A tryptophan, a proline and a histidine lie on a mostly helical surface, among lysines, glutamines and an arginine. A binder for this site, on a transcriptional regulator, has to cover the rings while accommodating the polar and positively charged groups around them. The binder here is a nanobody of 118 residues. Every structure and binding effect described is a computational prediction, not a measurement.

Target sequence: MMNKAIKKAIKIAGSQKKLADLCGVKQPTVWRWLHGGGITFRYLKSIVESSGGEIKPHELNKDFENLTKFLKQN

Starting nanobody: EVQLVESGGGLVQPGGSLTLSCAASGFTFSSANMAWYRQAPGKKRELVAGIDSDGGTDYMDSVKGRFTISRDNAKNSVYLQMNSLRAEDTAVYYCAADLDSNDDELYWGQGTLVTVSS

Structure prediction before any mutation:
Amino acid sequence: MMNKAIKKAIKIAGSQKKLADLCGVKQPTVWRWLHGGGITFRYLKSIVESSGGEIKPHELNKDFENLTKFLKQN
Amino acid sequence: EVQLVESGGGLVQPGGSLTLSCAASGFTFSSANMAWYRQAPGKKRELVAGIDSDGGTDYMDSVKGRFTISRDNAKNSVYLQMNSLRAEDTAVYYCAADLDSNDDELYWGQGTLVTVSS
């Protein structure tokens, strides 16, 4: 099962290796993210920044989406 | 012509081990990113593990701690050491090559069958 947000991030960056370089990880980690592997919170910022903001943190991490909804209600 | 030839599949009991090999030719192996995928009956092909040209590795959670991907650039080969095998690891295992310039285009071997059964 492919992660659509990561696929978009790869297209924006130009390749899995280029996204990996921008995020400070090895290319197989991006390969793993693309195939549904977990993305730790540490990397959400770099992925979002690599996309120029076209990808939002909640598209990458459900826990972040839930926290954002909680904060907006309070 | 890009060629990937897997070997080492077979029948093994749960808890057992196997080593898969993939011999590569027709491209600059040392610059390529390599991976193992697998396809169980009735399922979609899924990533197992990847290794980049610099030797960096990562694994899908289902195999982490049990499987080890490695490469030998002198032999143009990539390996998958599979330990603590389970019935759910039964699949045809495929070697895949990403030639750095085309993330959307992978080259595939013909696969080697691994059966984990009592």

Numbering is sequential along each chain and follows no antibody scheme, and residues belong to the nanobody unless marked as the target's. At the start, N33, A35, L47 and D98 surround target W31, while framework residue Y37 hydrogen-bonds to target W31 and H35. In CDR2, D52 rests on target P28 and D58 pairs with target R32. Each mutant is made from, and compared with, the best design so far, called the reference.

The first mutant combines N33S in CDR1 with Y59L in CDR2. N33 lies against target Q27 and W31, whereas Y59 only grazes target R32. The pair weakens predicted affinity, and no reliable bound structure emerges. Serine may be too short to keep asparagine's contacts, though Y59L could share the blame.

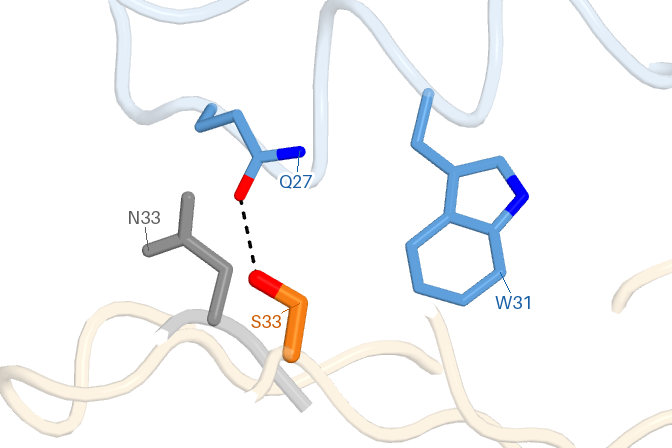
N33S is shown beside target Q27 and W31, with the old side chain gray, the new one orange and target residues blue. Dashes in these pictures mark polar contacts in a single prediction; the text follows the consensus of the predictions, so the two can differ.

N33R puts a long cation at that same spot, joined by I51R at a CDR2 position that skims target P28. This mutant is predicted to bind far more loosely and cannot be placed with confidence. Two added positive charges probably suit such a basic surface poorly.

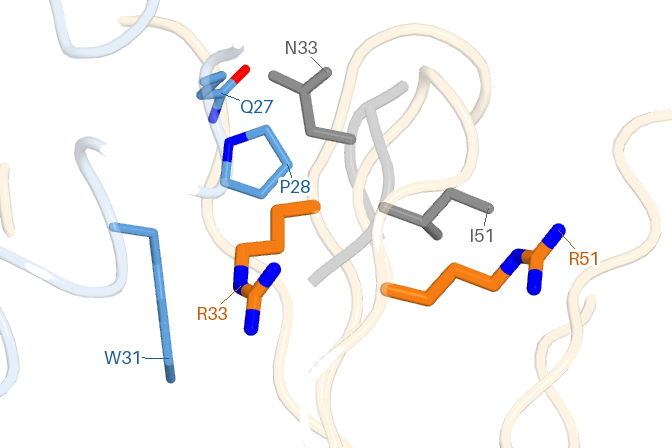
N33R and I51R are shown with target Q27, P28 and W31.

Next come G56T in CDR2 and D103Y in CDR3. G56 sits at the fringe of target K26 and P28, and D103 just reaches target Q16. The computed result is a binder likely looser than the reference. Its pose is uncertain, and such slight original contacts do not explain the loss.

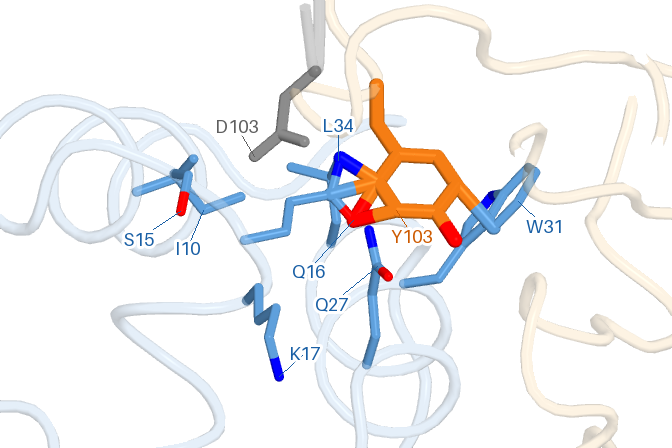
D103Y is shown among target residues including S15, Q16 and K17.

A35T alters a CDR1 methyl group that meets target W31, and G56V again replaces the glycine near target K26 and P28. The modelled grip loosens, leaving no dependable pose. Both new side chains branch close to the backbone and might crowd places that small residues occupied.

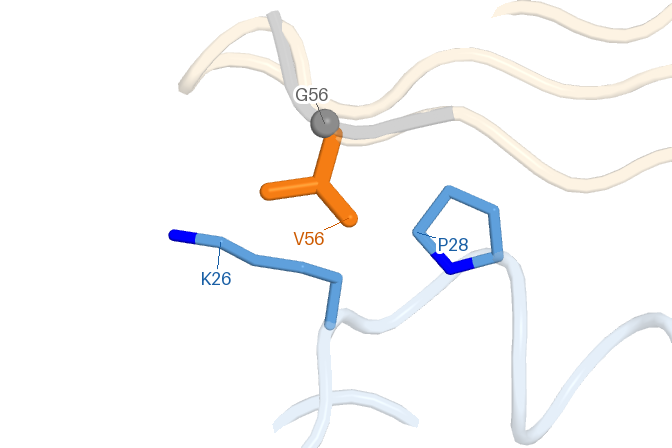
G56V is laid onto the reference pose near target K26 and P28.

G56Q changes that glycine alongside D58Q. D58 lies against target P28, hydrogen-bonds to target T29 and forms a salt bridge with target R32. Predicted affinity falls sharply, and the new contacts cannot be assigned. Neutral glutamine cannot keep the salt bridge, which is a plausible cause, although its effect is not isolated.

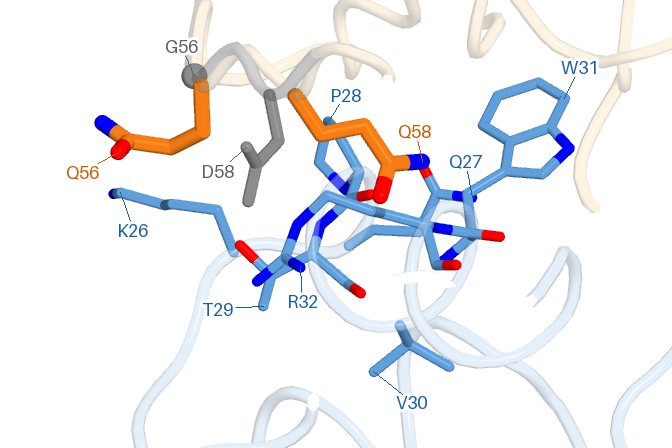
D58Q and G56Q are laid onto the reference pose by target K26, P28, T29 and R32.

D58R reverses the charge facing target R32, while D103E lengthens the acid bordering target Q16. This mutant is expected to bind much more loosely. There is no trustworthy structure to inspect, but repulsion between two arginines seems a likelier culprit than the conservative CDR3 substitution.

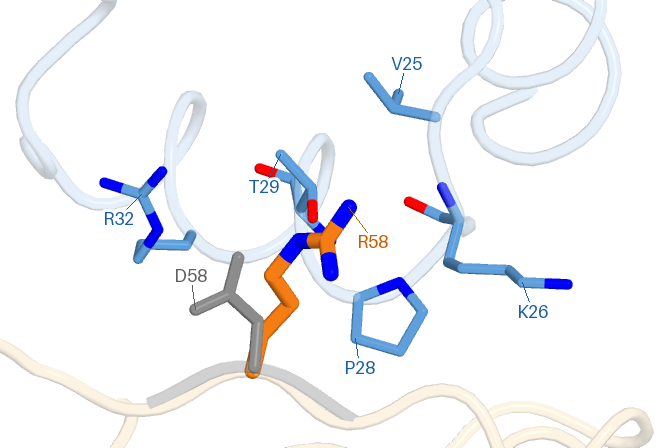
D58R is laid onto the reference pose near target P28, T29 and R32.

M34I changes a CDR1 residue in marginal contact with target W31, and S101N a CDR3 residue with no consistent partner. The prediction is a binder likely tighter than the reference, and both substitutions are carried forward. I34 stays marginal, but N101 now lies against target K17. Asparagine's extra reach may supply the gain, though I34 could help by supporting the fold.

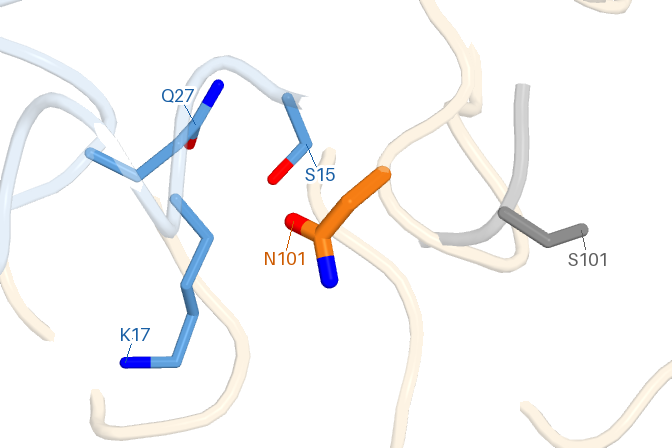
S101N is shown with target S15, K17 and Q27, the old binder laid onto the new pose.

N33Q extends the amide beside target Q27 and W31, and D52S shortens the residue resting on target P28. The computed grip loosens greatly, with no convincing pose. Glutamine may overfill its space, or removing an acid may cost attraction to the basic site.

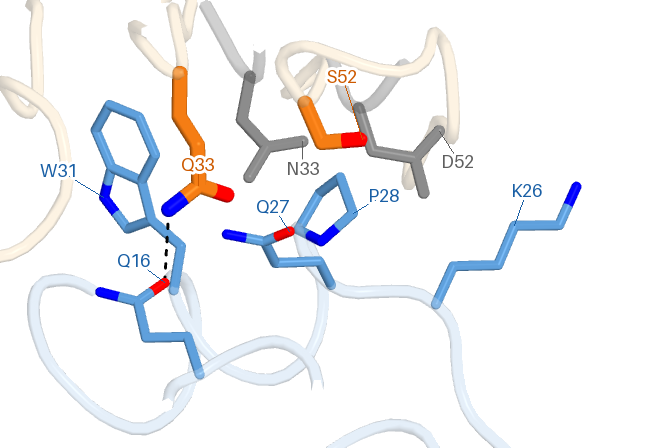
N33Q and D52S are shown with target Q27, P28 and W31.

G50A and I51V modify adjacent CDR2 residues, each only brushing target P28. Together they improve predicted affinity, and this mutant becomes the reference. A50 now fits against target P28 and W31, while V51 remains peripheral. The added methyl plausibly fills a gap between the two rings, though valine may contribute. The gain comes despite framework K64 now lying near the like charge of target R32.

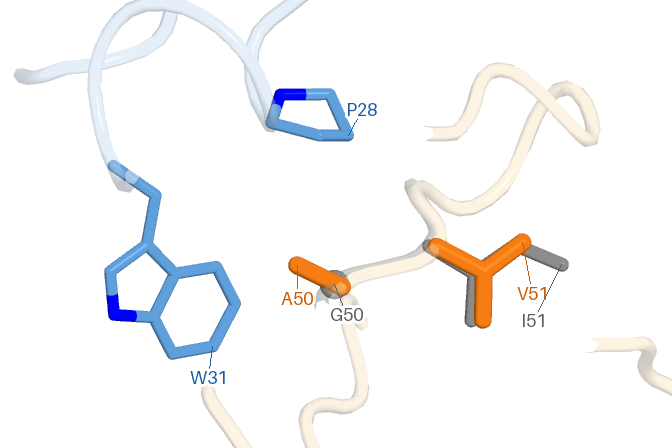
G50A and I51V are shown beside target P28 and W31.

V51L enlarges the residue at the edge of target P28, and N101S removes the amide touching target K17. The mutant is predicted to bind far more loosely, and its placement is unresolved. Losing the lysine contact may matter, but earlier designs held a pose with S101, so leucine may also disturb the shape of CDR2.

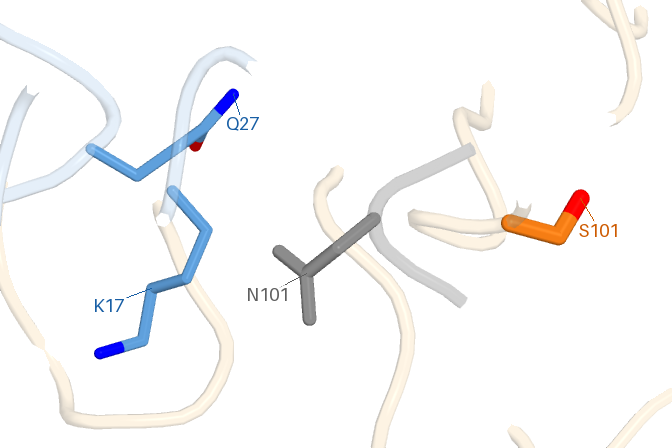
N101S is laid onto the reference pose near target K17 and Q27.

A35I, A50L and D103T come together. Both alanines touch target W31, and in the current reference D103 lies along target S15 and Q16, hydrogen-bonding to the latter's backbone. This binder is computed as likely much looser than the reference, with no credible pose. Bulky groups may not fit where methyls met the tryptophan, and the backbone hydrogen bond may be lost too.

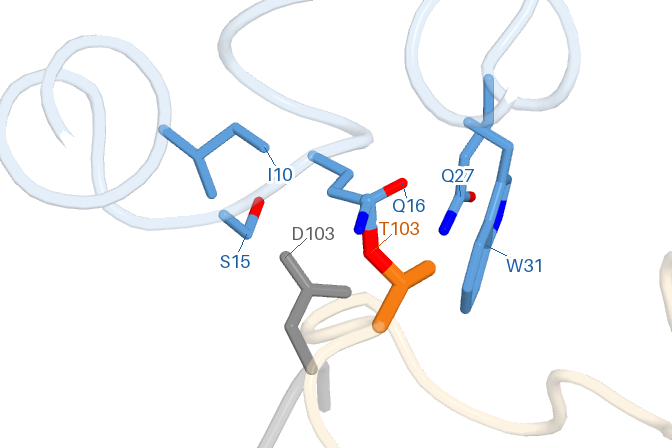
D103T is shown with target residues including S15 and Q16.

N33S, A50I and D98Y each replace a residue lying against target W31, one in each CDR. The predicted grip loosens markedly, and no bound arrangement is reliable. Isoleucine and tyrosine could crowd the ring, while serine could give up contact with it.

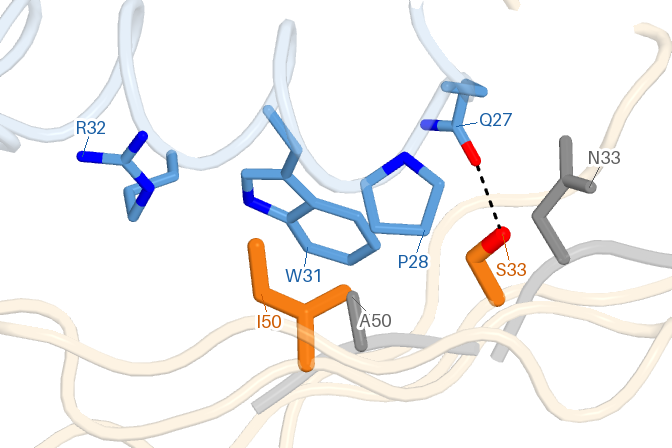
A50I and N33S are shown with target Q27, P28, W31 and R32.

I34M restores methionine at the margin of target W31, and G56N replaces the glycine that skirts target K26 and P28. Predicted affinity stays about as it is, so the reference is kept. M34 remains marginal, while N56 settles against target K26 and P28. Either that contact adds little, or the return to methionine offsets it.

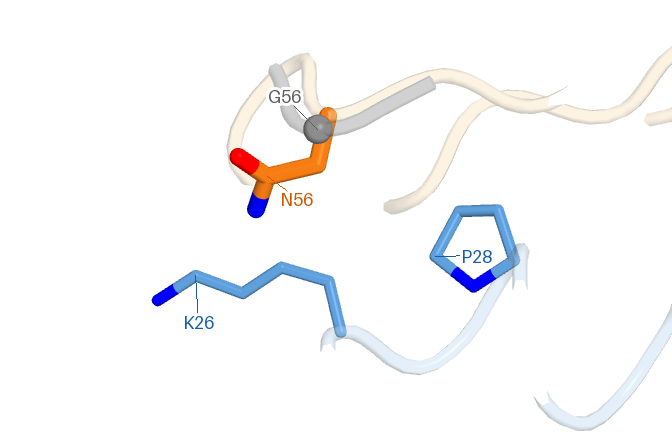
G56N is shown beside target K26 and P28.

G56N now accompanies A50G, which removes the methyl between target P28 and W31, and L106D, which replaces a CDR3 leucine resting on target W31. This mutant is modelled to bind more loosely. N56 makes the same contacts again, but G50 hardly reaches the rings and D106 has no stable partner. L47 also leaves target W31, and N101 leaves target K17. D103 gains a salt bridge to target K7 while losing target S15, and E105 hydrogen-bonds to target W31. These polar gains apparently cannot repay the lost nonpolar cover.

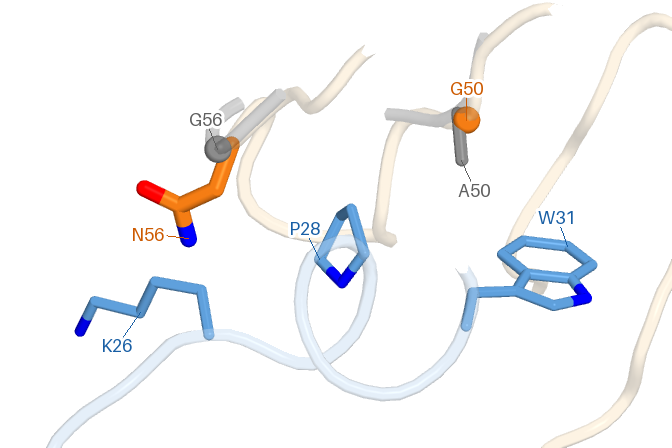
A50G and G56N are shown with target K26, P28 and W31.

Another mutant joins G56N with T57Y and D98Q. G56 and T57 make only glancing contact with target P28, and D98 lies against target W31. The computed binder is likely tighter than the reference, and all three substitutions are carried forward. N56 meets target K26 and P28, Y57 stays peripheral, and Q98 trades the tryptophan contact for a hydrogen bond to target Q27. Replacing a charge beside an aromatic ring with a partnered amide may help, but no single substitution can be credited.

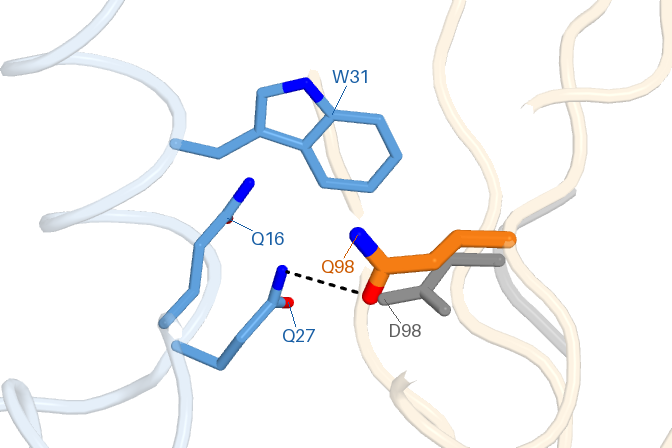
D98Q is shown with target Q16, Q27 and W31.

V51L, at the rim of target P28, is paired with D58K, at the acid that engages target T29 and R32. The expected grip loosens severely, and the pose is undetermined. Lysine probably repels the arginine, and leucine may again unsettle CDR2.

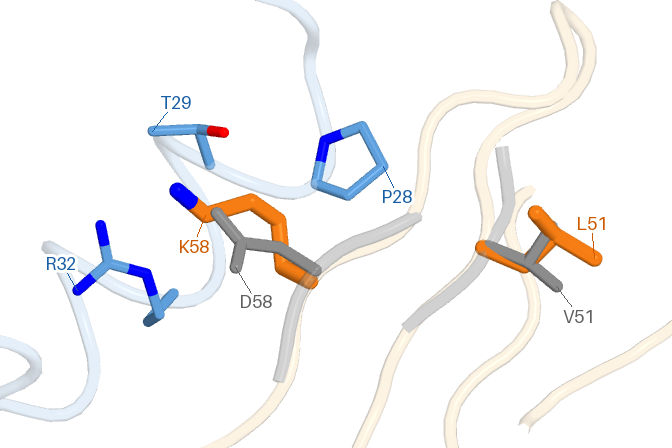
D58K and V51L are laid onto the reference pose by target P28, T29 and R32.

N56Q lengthens the amide against target K26 and P28, while D58T neutralizes the partner of target R32. Predicted affinity weakens greatly, with no secure pose. Threonine can hydrogen-bond but cannot form a salt bridge, which again suggests that the charge matters, although Q56 may also fit badly.

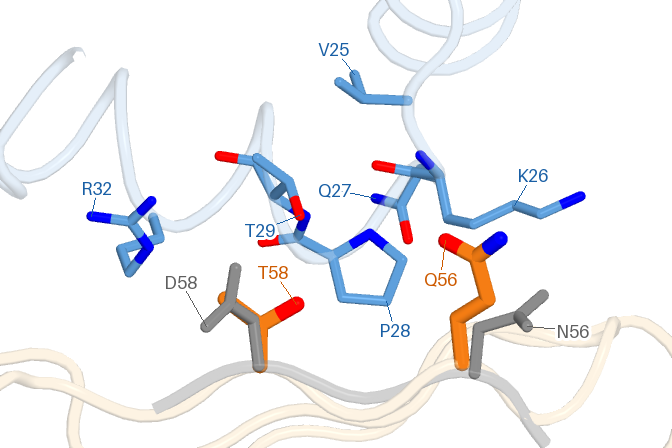
D58T and N56Q are laid onto the reference pose by target K26, P28, T29 and R32.

Q98P and D103P replace the CDR3 residues that hydrogen-bond to target Q27 and the backbone of target Q16. The mutant is predicted to bind far more loosely. P98 touches target W31, but P103 has no lasting contact and both hydrogen bonds disappear. N101 also loses target K17 and L106 loses target W31, suggesting that the prolines reshape the whole loop.

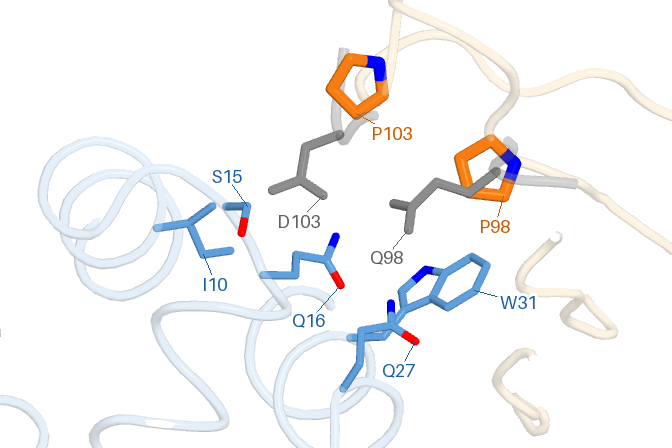
D103P and Q98P are shown with target S15, Q16, Q27 and W31.

The best design overall carries M34I, G50A, I51V, G56N, T57Y, D98Q and S101N. Its predicted binding is far better than that of the starting nanobody, and its interface is modelled with moderate confidence.

Final nanobody: EVQLVESGGGLVQPGGSLTLSCAASGFTFSSANIAWYRQAPGKKRELVAAVDSDGNYDYMDSVKGRFTISRDNAKNSVYLQMNSLRAEDTAVYYCAAQLDNNDDELYWGQGTLVTVSS

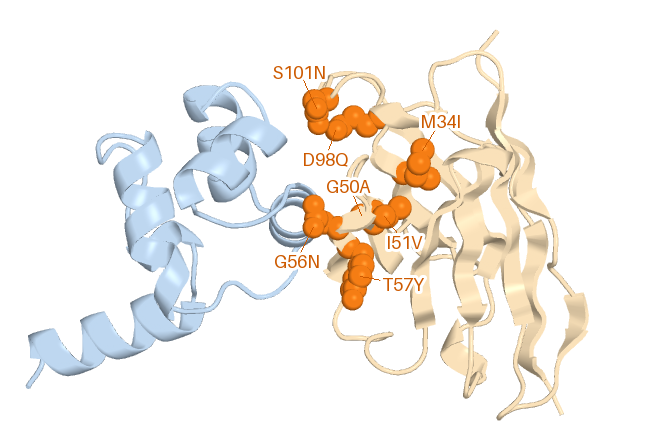
The final complex is shown with the target pale blue, the binder pale orange and side chains that differ from the start as orange spheres.

The predictions favor a close-fitting enclosure of target W31, P28 and H35. Alanines at 35 and 50 and asparagine at 33 provide compact contacts, L47 and L106 give nonpolar cover, Y37 supplies hydrogen bonds, and D52 and N56 flank the proline. They also favor aspartate at 58, facing target T29 and R32, since every mutant replacing it fares far worse. In CDR3 they favor polar side chains with partners: Q98 for target Q27, N101 for target K17 and D103 for the backbone of target Q16.

Because substitutions always come in groups, each positional preference is an inference. With that caution, the predictions argue against larger residues at 35 and 50, resizing N33, leucine or arginine at 51, a neutral or positive residue at 58, an acid at 106, and prolines at 98 and 103.